Nanobody substitutions against a Brachyspira DUF2442 protein

An aspartate on a β-strand marks this site on the DUF2442 domain-containing protein from Brachyspira, offering a binder both a charged side chain and backbone groups for hydrogen bonding. Around it lie aromatic and polar residues from helices, loops and the N-terminus. Every structure and effect on binding described here is a prediction model's guess, presumably a reasonable one, and none has been measured.

Target sequence: MTFHKIKNVKALDNLILEIIFENEEIKYYDIKKLISEHKEFEILNDKTLFNLVKVDVGGYGISWNDDLDISCNTLYYSPS

Starting nanobody (VHH): EVQLVESGGRLVRTGGSLRLSCAASGFTFSRRGMGWFRQAPGKEREVVAAIDWIGSTPWHADFVKGRFTISRDNAKNTVYLQMNSLKPEDTAVYYCAAGKRHLYAPTEEEYDYWGQGTQVTVSS

Backbone model:
């Protein structure tokens, strides 16, 4: 039973996230596709909010606020 | 009133297939992760599969990987569990649960709402 837990997340330019997993894999995730598919994430075009991203307790996801988050396995298995 | 209503549990033969459904009402379904749990007699309840609120990459326990698939339909407020290649060890009451957030953790404490369960029995 595997959760690909997140060790660290860093907001980069152009709405890109750098994600380091507990197994030391590094993946880059482009939020623009998520925004286009899920209108709830459109507020992340505000760079001030985008840059507030943090790893959730236990590494099971990342969040920007209480309303917006992405699960660790979604970030791990996403094509990009 | 929050309701989670599981359906589809029944007696099936080893190697058979079954699809469980869980209809949700009384909360904002599209904002919550969903999970399927199971409890066999004399055992602790265990997580089977989980899906986050956007549904892009579901998670499955290793003991069902490749056999079971969780999915969701936010327009119908419904989460599903497709169960293939069933084994007698899969015999249990299956519970649908709604998470507090986009929960992937395998602990029951991260789920607010629970259905009453549906019985799946797999005969040899």
């Amino acid at each position: 039973m595997t959760f690909h837990k997140i060790k660290n997340v860093k907001a980069l330019d152009n709405l890109i996230l750098e994600i380091i997993f507990e197994n030391e894999e590094i993946k880059y995730y482009d939020i623009k596709k998520l925004i286009s598919e899920h209108k709830e994430f459109e507020i992340l075009n505000d760079k001030t909010l985008f840059n507030l991203v943090k790893v959730d307790v236990g590494g099971y996801g990342i969040s920007w606020n209480d309303d917006l988050d992405i699960s660790c396995n979604t970030l791990y298995y996403s094509p990009s | 009133e929050v309701q989670l209503v599981e359906s589809g549990g029944r007696l099936v033969r080893t190697g058979g297939s079954l699809r469980l459904s869980c209809a949700a009402s009384g909360f904002t379904f599209s904002r919550r992760g969903m999970g399927w749990f199971r409890q066999a007699p004399g055992k602790e309840r265990e997580v089977v599969a989980a899906i986050d609120w956007i549904g892009s990459t579901p998670w499955h326990a290793d003991f069902v990987k490749g056999r079971f698939t969780i999915s969701r339909d936010n327009a119908k407020n419904t989460v599903y569990l497709q169960m293939n290649s069933l084994k007698p060890e899969d015999t249990a009451v299956y519970y649908c649960a709604a998470g507090k957030r986009h929960l992937y953790a395998p602990t029951e404490e991260e789920y607010d709402y629970w259905g009453q369960g549906t019985q799946v029995t797999v005969s040899s």

Residues are numbered sequentially along each chain, without an antibody numbering scheme. In the starting model, the binder's Trp53 and His102 hydrogen bond to that aspartate, the target's Asp69. Each design is compared with the parent sequence, meaning the best one so far.

Design 1 makes the substitution S56G in CDR2 and is about as likely to bind as the parent sequence, by the model. Serine and glycine both only graze the target's Thr74, so the hydroxyl appears dispensable. The binder's Thr57 exchanges its packing against Thr74 for a backbone hydrogen bond. The substitution is not kept.

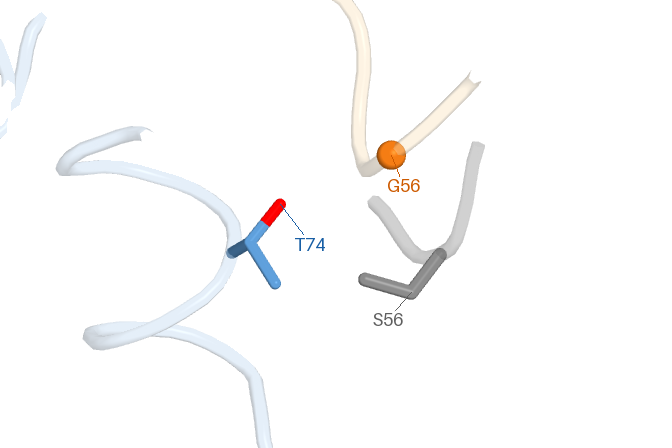
S56G beside the target's Thr74, with the old side chain in gray, the new one in orange and the target's residues in blue. These views use one predicted model apiece and draw its polar contacts as dashes; the text goes by what most predictions agree on, which may be fewer bonds.

Design 2, T57V in CDR2, leaves predicted binding about the same and is set aside. Valine has threonine's shape with a methyl in place of the hydroxyl, and it rests against the same helical residues of the target, Asn73, Thr74 and Tyr77. Shape may matter more here than the hydroxyl does.

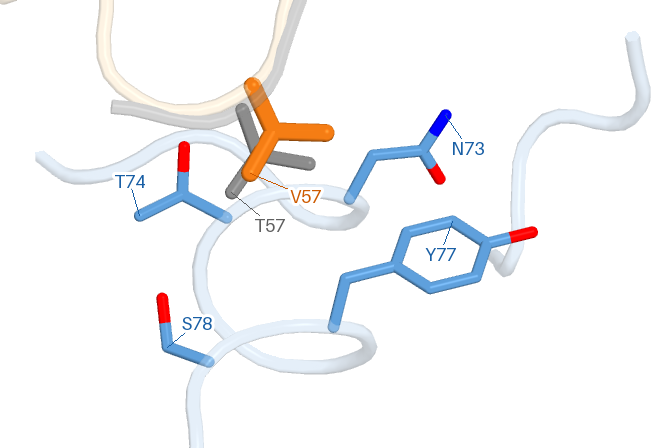
T57V with the target's Asn73, Thr74, Tyr77 and Ser78.

Design 3 puts A105L in CDR3, which is expected neither to help nor to hurt. Alanine has no lasting contact with the target, while the longer leucine reaches the target's Tyr60. That added hydrophobic contact seems to be worth little, and alanine stays.

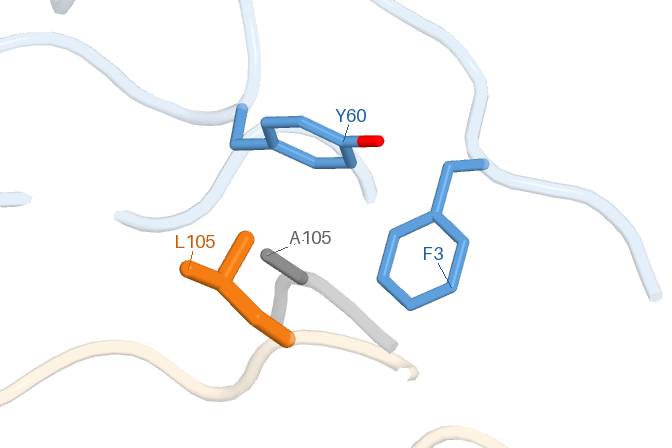
A105L near the target's Phe3 and Tyr60.

With I54L in CDR2, design 4 is an equally good predicted binder. Isoleucine lies against the target's His38, and leucine reaches Phe41 as well. Elsewhere, the binder's Thr57 gains a hydrogen bond to the target's Thr74, while its Trp53 and Tyr104 stop packing against the target's Glu40 and Asn73, respectively. Gains and losses plausibly cancel, and the parent sequence stands.

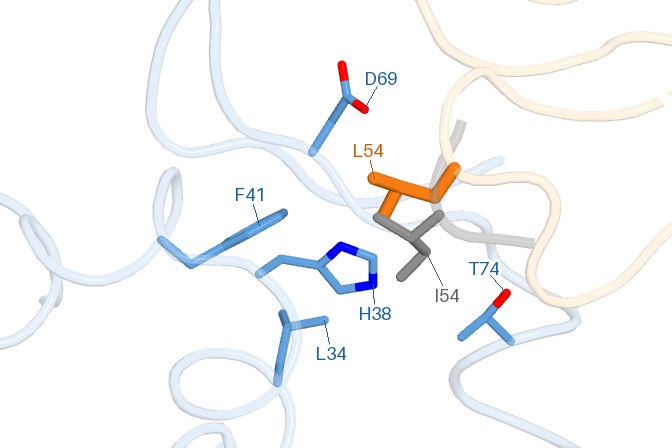
I54L among the target's Leu34, His38 and Phe41.

Design 5 carries R101N in CDR3 and is less likely to bind, by the model. The binder's Arg101 has no consistent partner in the parent complex, and the variant cannot be placed reliably, so the contacts do not explain the result. One possibility is that a long, positive side chain suits the acidic surface around the target's Asp66 and Asp69. Arginine is retained.

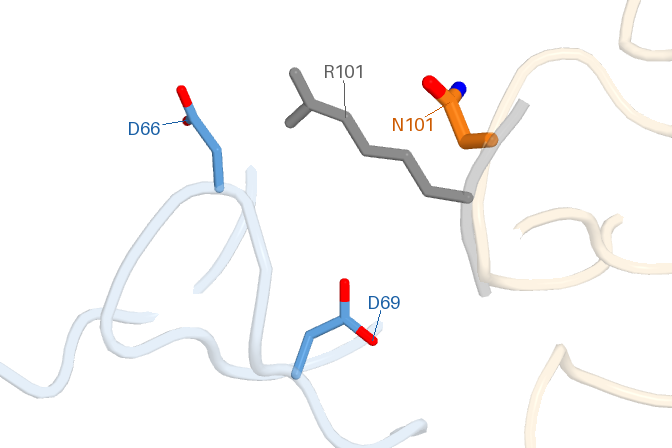
R101N with the target's Asp66 and Asp69.

Design 6 combines W53N and I54A in CDR2 with A105I in CDR3, and it is a poorer predicted binder. In the parent sequence, Trp53 packs against the target's Glu40 and Phe41 and hydrogen bonds to Asp69, Ile54 meets the target's His38, and Ala105 has no regular partner. The variant has no dependable pose. Shrinking neighboring hydrophobic side chains may remove too much packing, but no single substitution can be blamed, and none is kept.

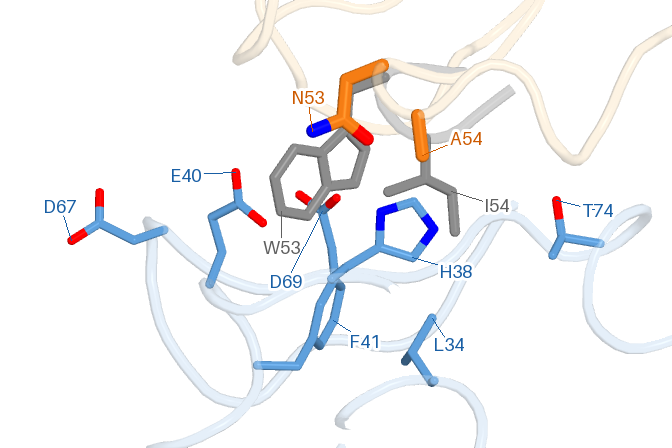
W53N and I54A laid onto the earlier design's pose, near the target's His38, Glu40, Phe41 and Asp69.

Design 7 pairs D52G in CDR2 with H102F in CDR3, which together are predicted to destabilize the complex. The binder's Asp52 hydrogen bonds to the target's Ser71 and Thr74, and its His102 to the target's Asp69. Neither glycine nor phenylalanine has a side chain that can make such bonds. This is a plausible cause, although the variant's placement is uncertain and the effects cannot be separated. Both substitutions are dropped.

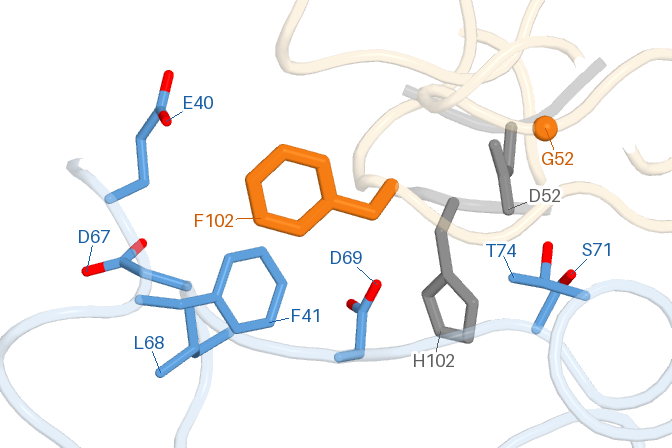
H102F and D52G with the target's Asp69, Ser71 and Thr74.

In design 8, I54L in CDR2 joins R101S and H102F in CDR3, and the set is expected to hurt binding. The model settles on no clear arrangement of the complex. Because I54L alone is neutral, suspicion falls on the loss of the arginine's charge, the histidine's hydrogen bond to the target's Asp69, or both. The starting nanobody remains the parent sequence.

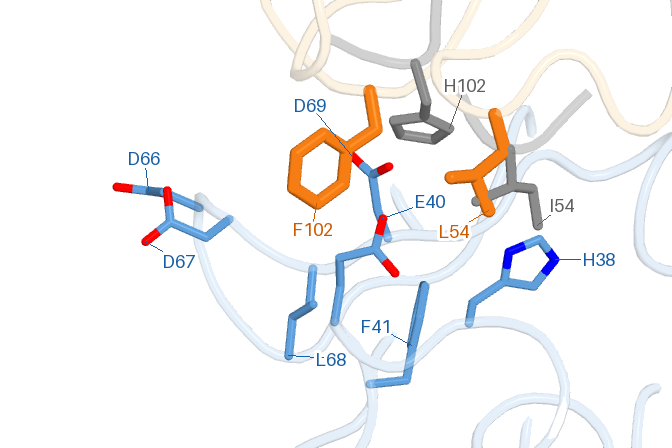
H102F and I54L with the target's His38, Glu40, Phe41 and Asp69.

Design 9 changes CDR2 with S56H, T57Y and W59I, giving a better predicted binder. His56 brushes the target's Glu37 and His38 instead of Thr74. Tyr57 still lies against the target's Thr74 and Tyr77 but reaches Ser78 in place of Asn73. Ile59 covers the target's Met1 and Phe3 as tryptophan does, with less bulk. The gain comes despite a lost salt bridge between the binder's Arg31 and the target's Asp67, and this design alone cannot show which substitution is responsible. All three enter the parent sequence.

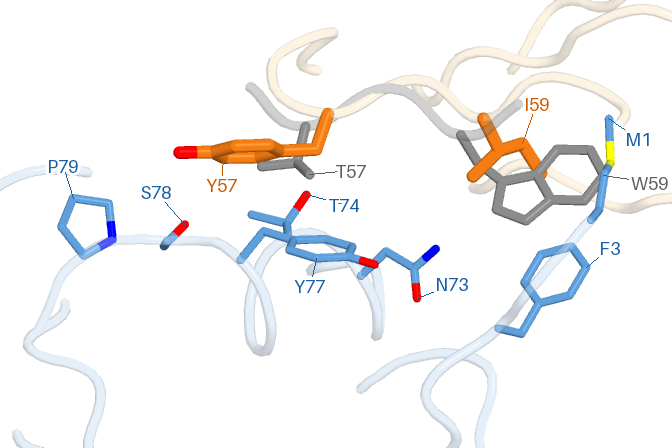
T57Y and W59I with the target's Met1, Phe3, Thr74, Tyr77 and Ser78.

Design 10 reverses one of these with I59W and is less likely to bind, by the model. Tryptophan keeps the contacts with the target's Met1 and Phe3, adds Thr2 and hydrogen bonds to the Met1 backbone. Other hydrogen bonds appear elsewhere, but the binder's framework residue Val47 loses its packing against Met1. The smaller isoleucine may let the target's N-terminus settle against the framework. This comparison isolates a predicted preference for Ile59, which stays.

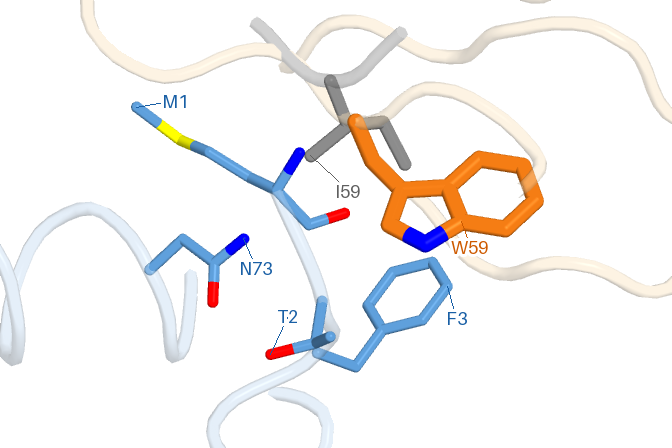
I59W beside the target's Met1, Thr2 and Phe3.

Design 11, with W53Q and H56F in CDR2, is a far poorer predicted binder and is discarded. It removes the indole that packs against the target's Glu40 and Phe41 and bonds to Asp69, and it puts a hydrophobic ring where histidine only skims the target. Without a trustworthy pose, it is unclear which change matters or why.

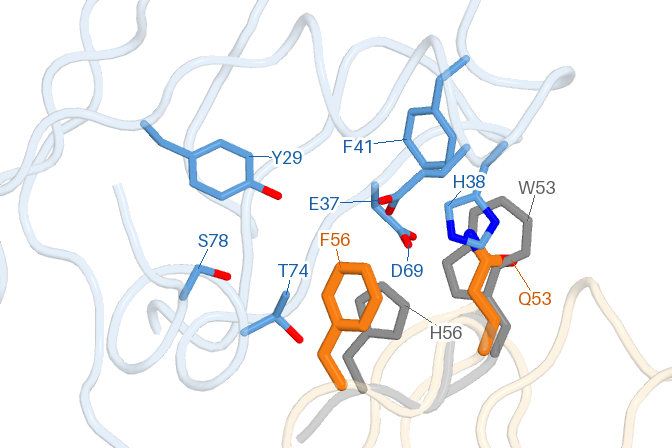
W53Q and H56F with the target's Glu37, His38, Phe41 and Asp69.

Design 12 makes W53S and Y57T in CDR2 and is predicted to stabilize the complex greatly. Ser53 gives up the tryptophan's contacts and merely grazes the target's His38, while the restored Thr57 packs against the target's Asn73 and Thr74 and hydrogen bonds to the latter. Nearby, the binder's Arg31 gains contact with the target's Glu40, its Ile54 with Leu34, and its Asp52 hydrogen bonds to Thr74, although His102 and Tyr104 in CDR3 lose some contacts. Smaller side chains may let CDR2 seat more closely. The credit belongs to the pair, but tryptophan is evidently not required at position 53. Both substitutions are carried forward.

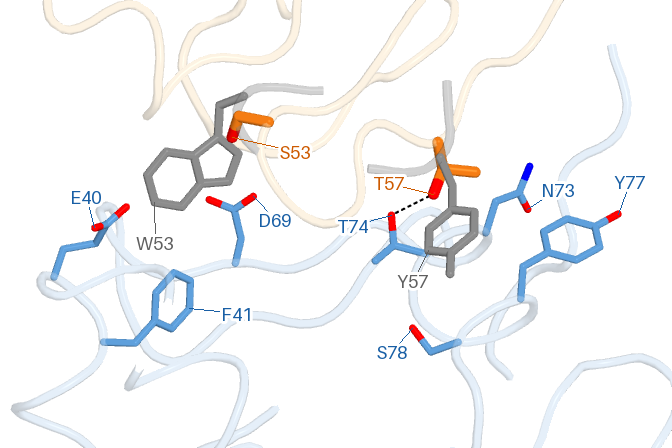
Y57T and W53S with the target's Glu40, Phe41, Asp69, Asn73 and Thr74.

Design 13 introduces H56G in CDR2, which is expected to help binding and joins the parent sequence. Histidine has no persistent contact here, and glycine only skims the target's Thr74, so the effect is probably indirect. The binder's Ile54 now reaches the target's Ile70, its Thr57 shifts from the target's Asn73 to Tyr77, and its Asp52 lets go of the target's Ser71. Glycine may ease the turn of the loop. Since S56G is neutral in the starting nanobody, the benefit could depend on the altered surroundings or simply on removing histidine's bulk.

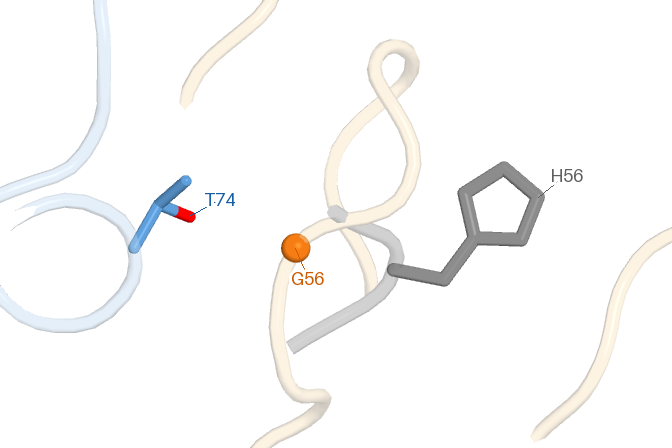
H56G beside the target's Thr74.

Design 14 combines R31K in CDR1 with P106K in CDR3 and is far less likely to bind, by the model. The contacts do not account for this. Lys31 still meets the target's Glu40, Lys106 still lies against the target's Phe3 and Tyr60 and adds a hydrogen bond to Tyr60, and the binder's Arg101 gains a salt bridge to the target's Asp69. Replacing a rigid proline with a flexible, charged chain beside aromatic rings could be costly, but R31K cannot be excluded. Neither is kept.

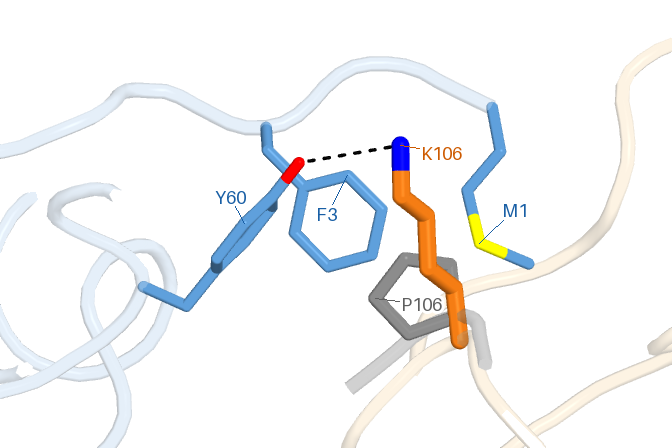
P106K with the target's Met1, Phe3 and Tyr60.

Design 15 brings together T57D in CDR2 with R101K and P106A in CDR3, a set predicted to destabilize the complex severely. Asp57 loses threonine's contact with the target's Tyr77, and Ala106 keeps the target's Phe3 but no longer reaches Tyr60. Lys101 preserves the salt bridge to the target's Asp56 and the packing against Asp69 that arginine makes in this parent sequence, and adds a hydrogen bond to Ser63. The binder's His102 loses its hydrogen bond to the target's Glu40. Lost packing against the tyrosines is a plausible cause, though untested alone, and the set is dropped.

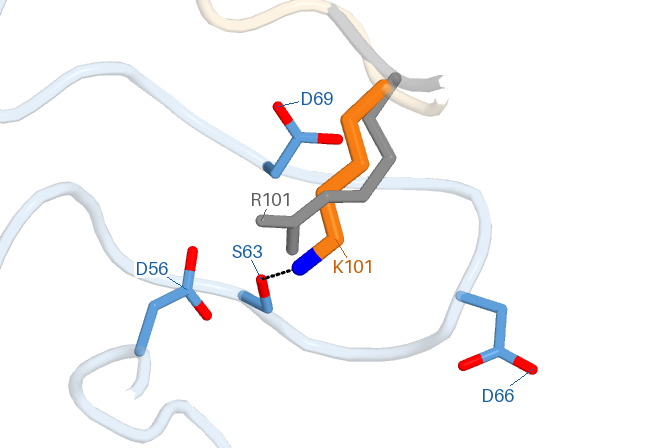
R101K with the target's Asp56, Ser63, Asp66 and Asp69.

Design 16, D52N in CDR2, is a far poorer predicted binder. Aspartate hydrogen bonds to the target's Thr74 in the parent complex, whereas the asparagine variant finds no reliable position on the target. The side chains are nearly the same size, which suggests that the charge or hydrogen bond accepting ability of the carboxylate matters, at the interface or in shaping the loop. Aspartate stays.

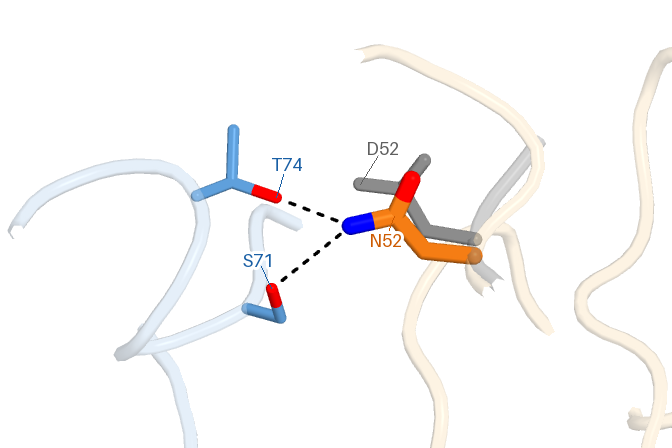
D52N with the target's Ser71 and Thr74.

The best design overall is design 13, a far better predicted binder than the starting nanobody, with a confidently modelled interface. It differs from the start by W53S, S56G and W59I, all in CDR2.

Final sequence: EVQLVESGGRLVRTGGSLRLSCAASGFTFSRRGMGWFRQAPGKEREVVAAIDSIGGTPIHADFVKGRFTISRDNAKNTVYLQMNSLKPEDTAVYYCAAGKRHLYAPTEEEYDYWGQGTQVTVSS

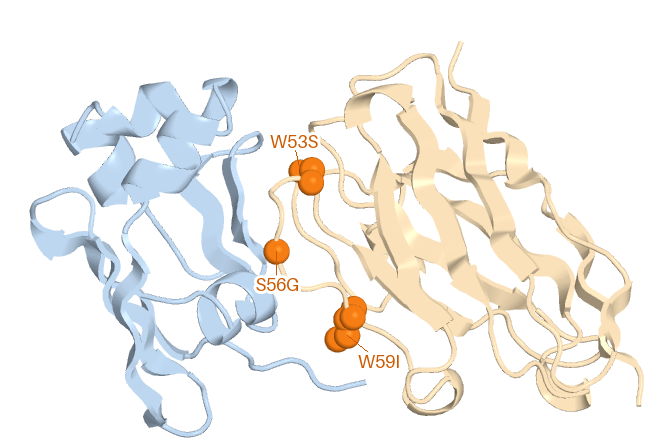
The whole final complex, with the target in pale blue, the binder in pale orange and the side chains that differ from the start as orange spheres.

The predictions favor a binder whose CDR3 runs along the target's strand from Asp69 to Ser71, held by backbone hydrogen bonds from His102, Leu103 and Tyr104. They favor a long, positive side chain at binder position 101, where arginine pairs with the target's Asp56. At 102, histidine supplies a polar ring that both packs against the target's Phe41 and bonds to Glu40. The target's Met1, Phe3 and Tyr60 are covered by the binder's Val47, Ile59, Tyr104 and Pro106, with isoleucine preferred to tryptophan at 59, while the framework's Asp62 bonds to the Met1 backbone.

In CDR2, the predictions favor aspartate at 52 facing the target's Thr74, an aliphatic side chain at 54 for the patch formed by the target's Leu34, His38, Phe41 and Ile70, and a compact, uncharged residue at 57 against the target's Tyr77, with serine at 53 and glycine at 56 between them. They argue most directly against asparagine at 52 or 101. Phenylalanine at 102, aspartate at 57 and replacements for Pro106 also look risky, though these appear only in combinations. Extra bulk and extra contacts are not in themselves predicted to improve binding to this target.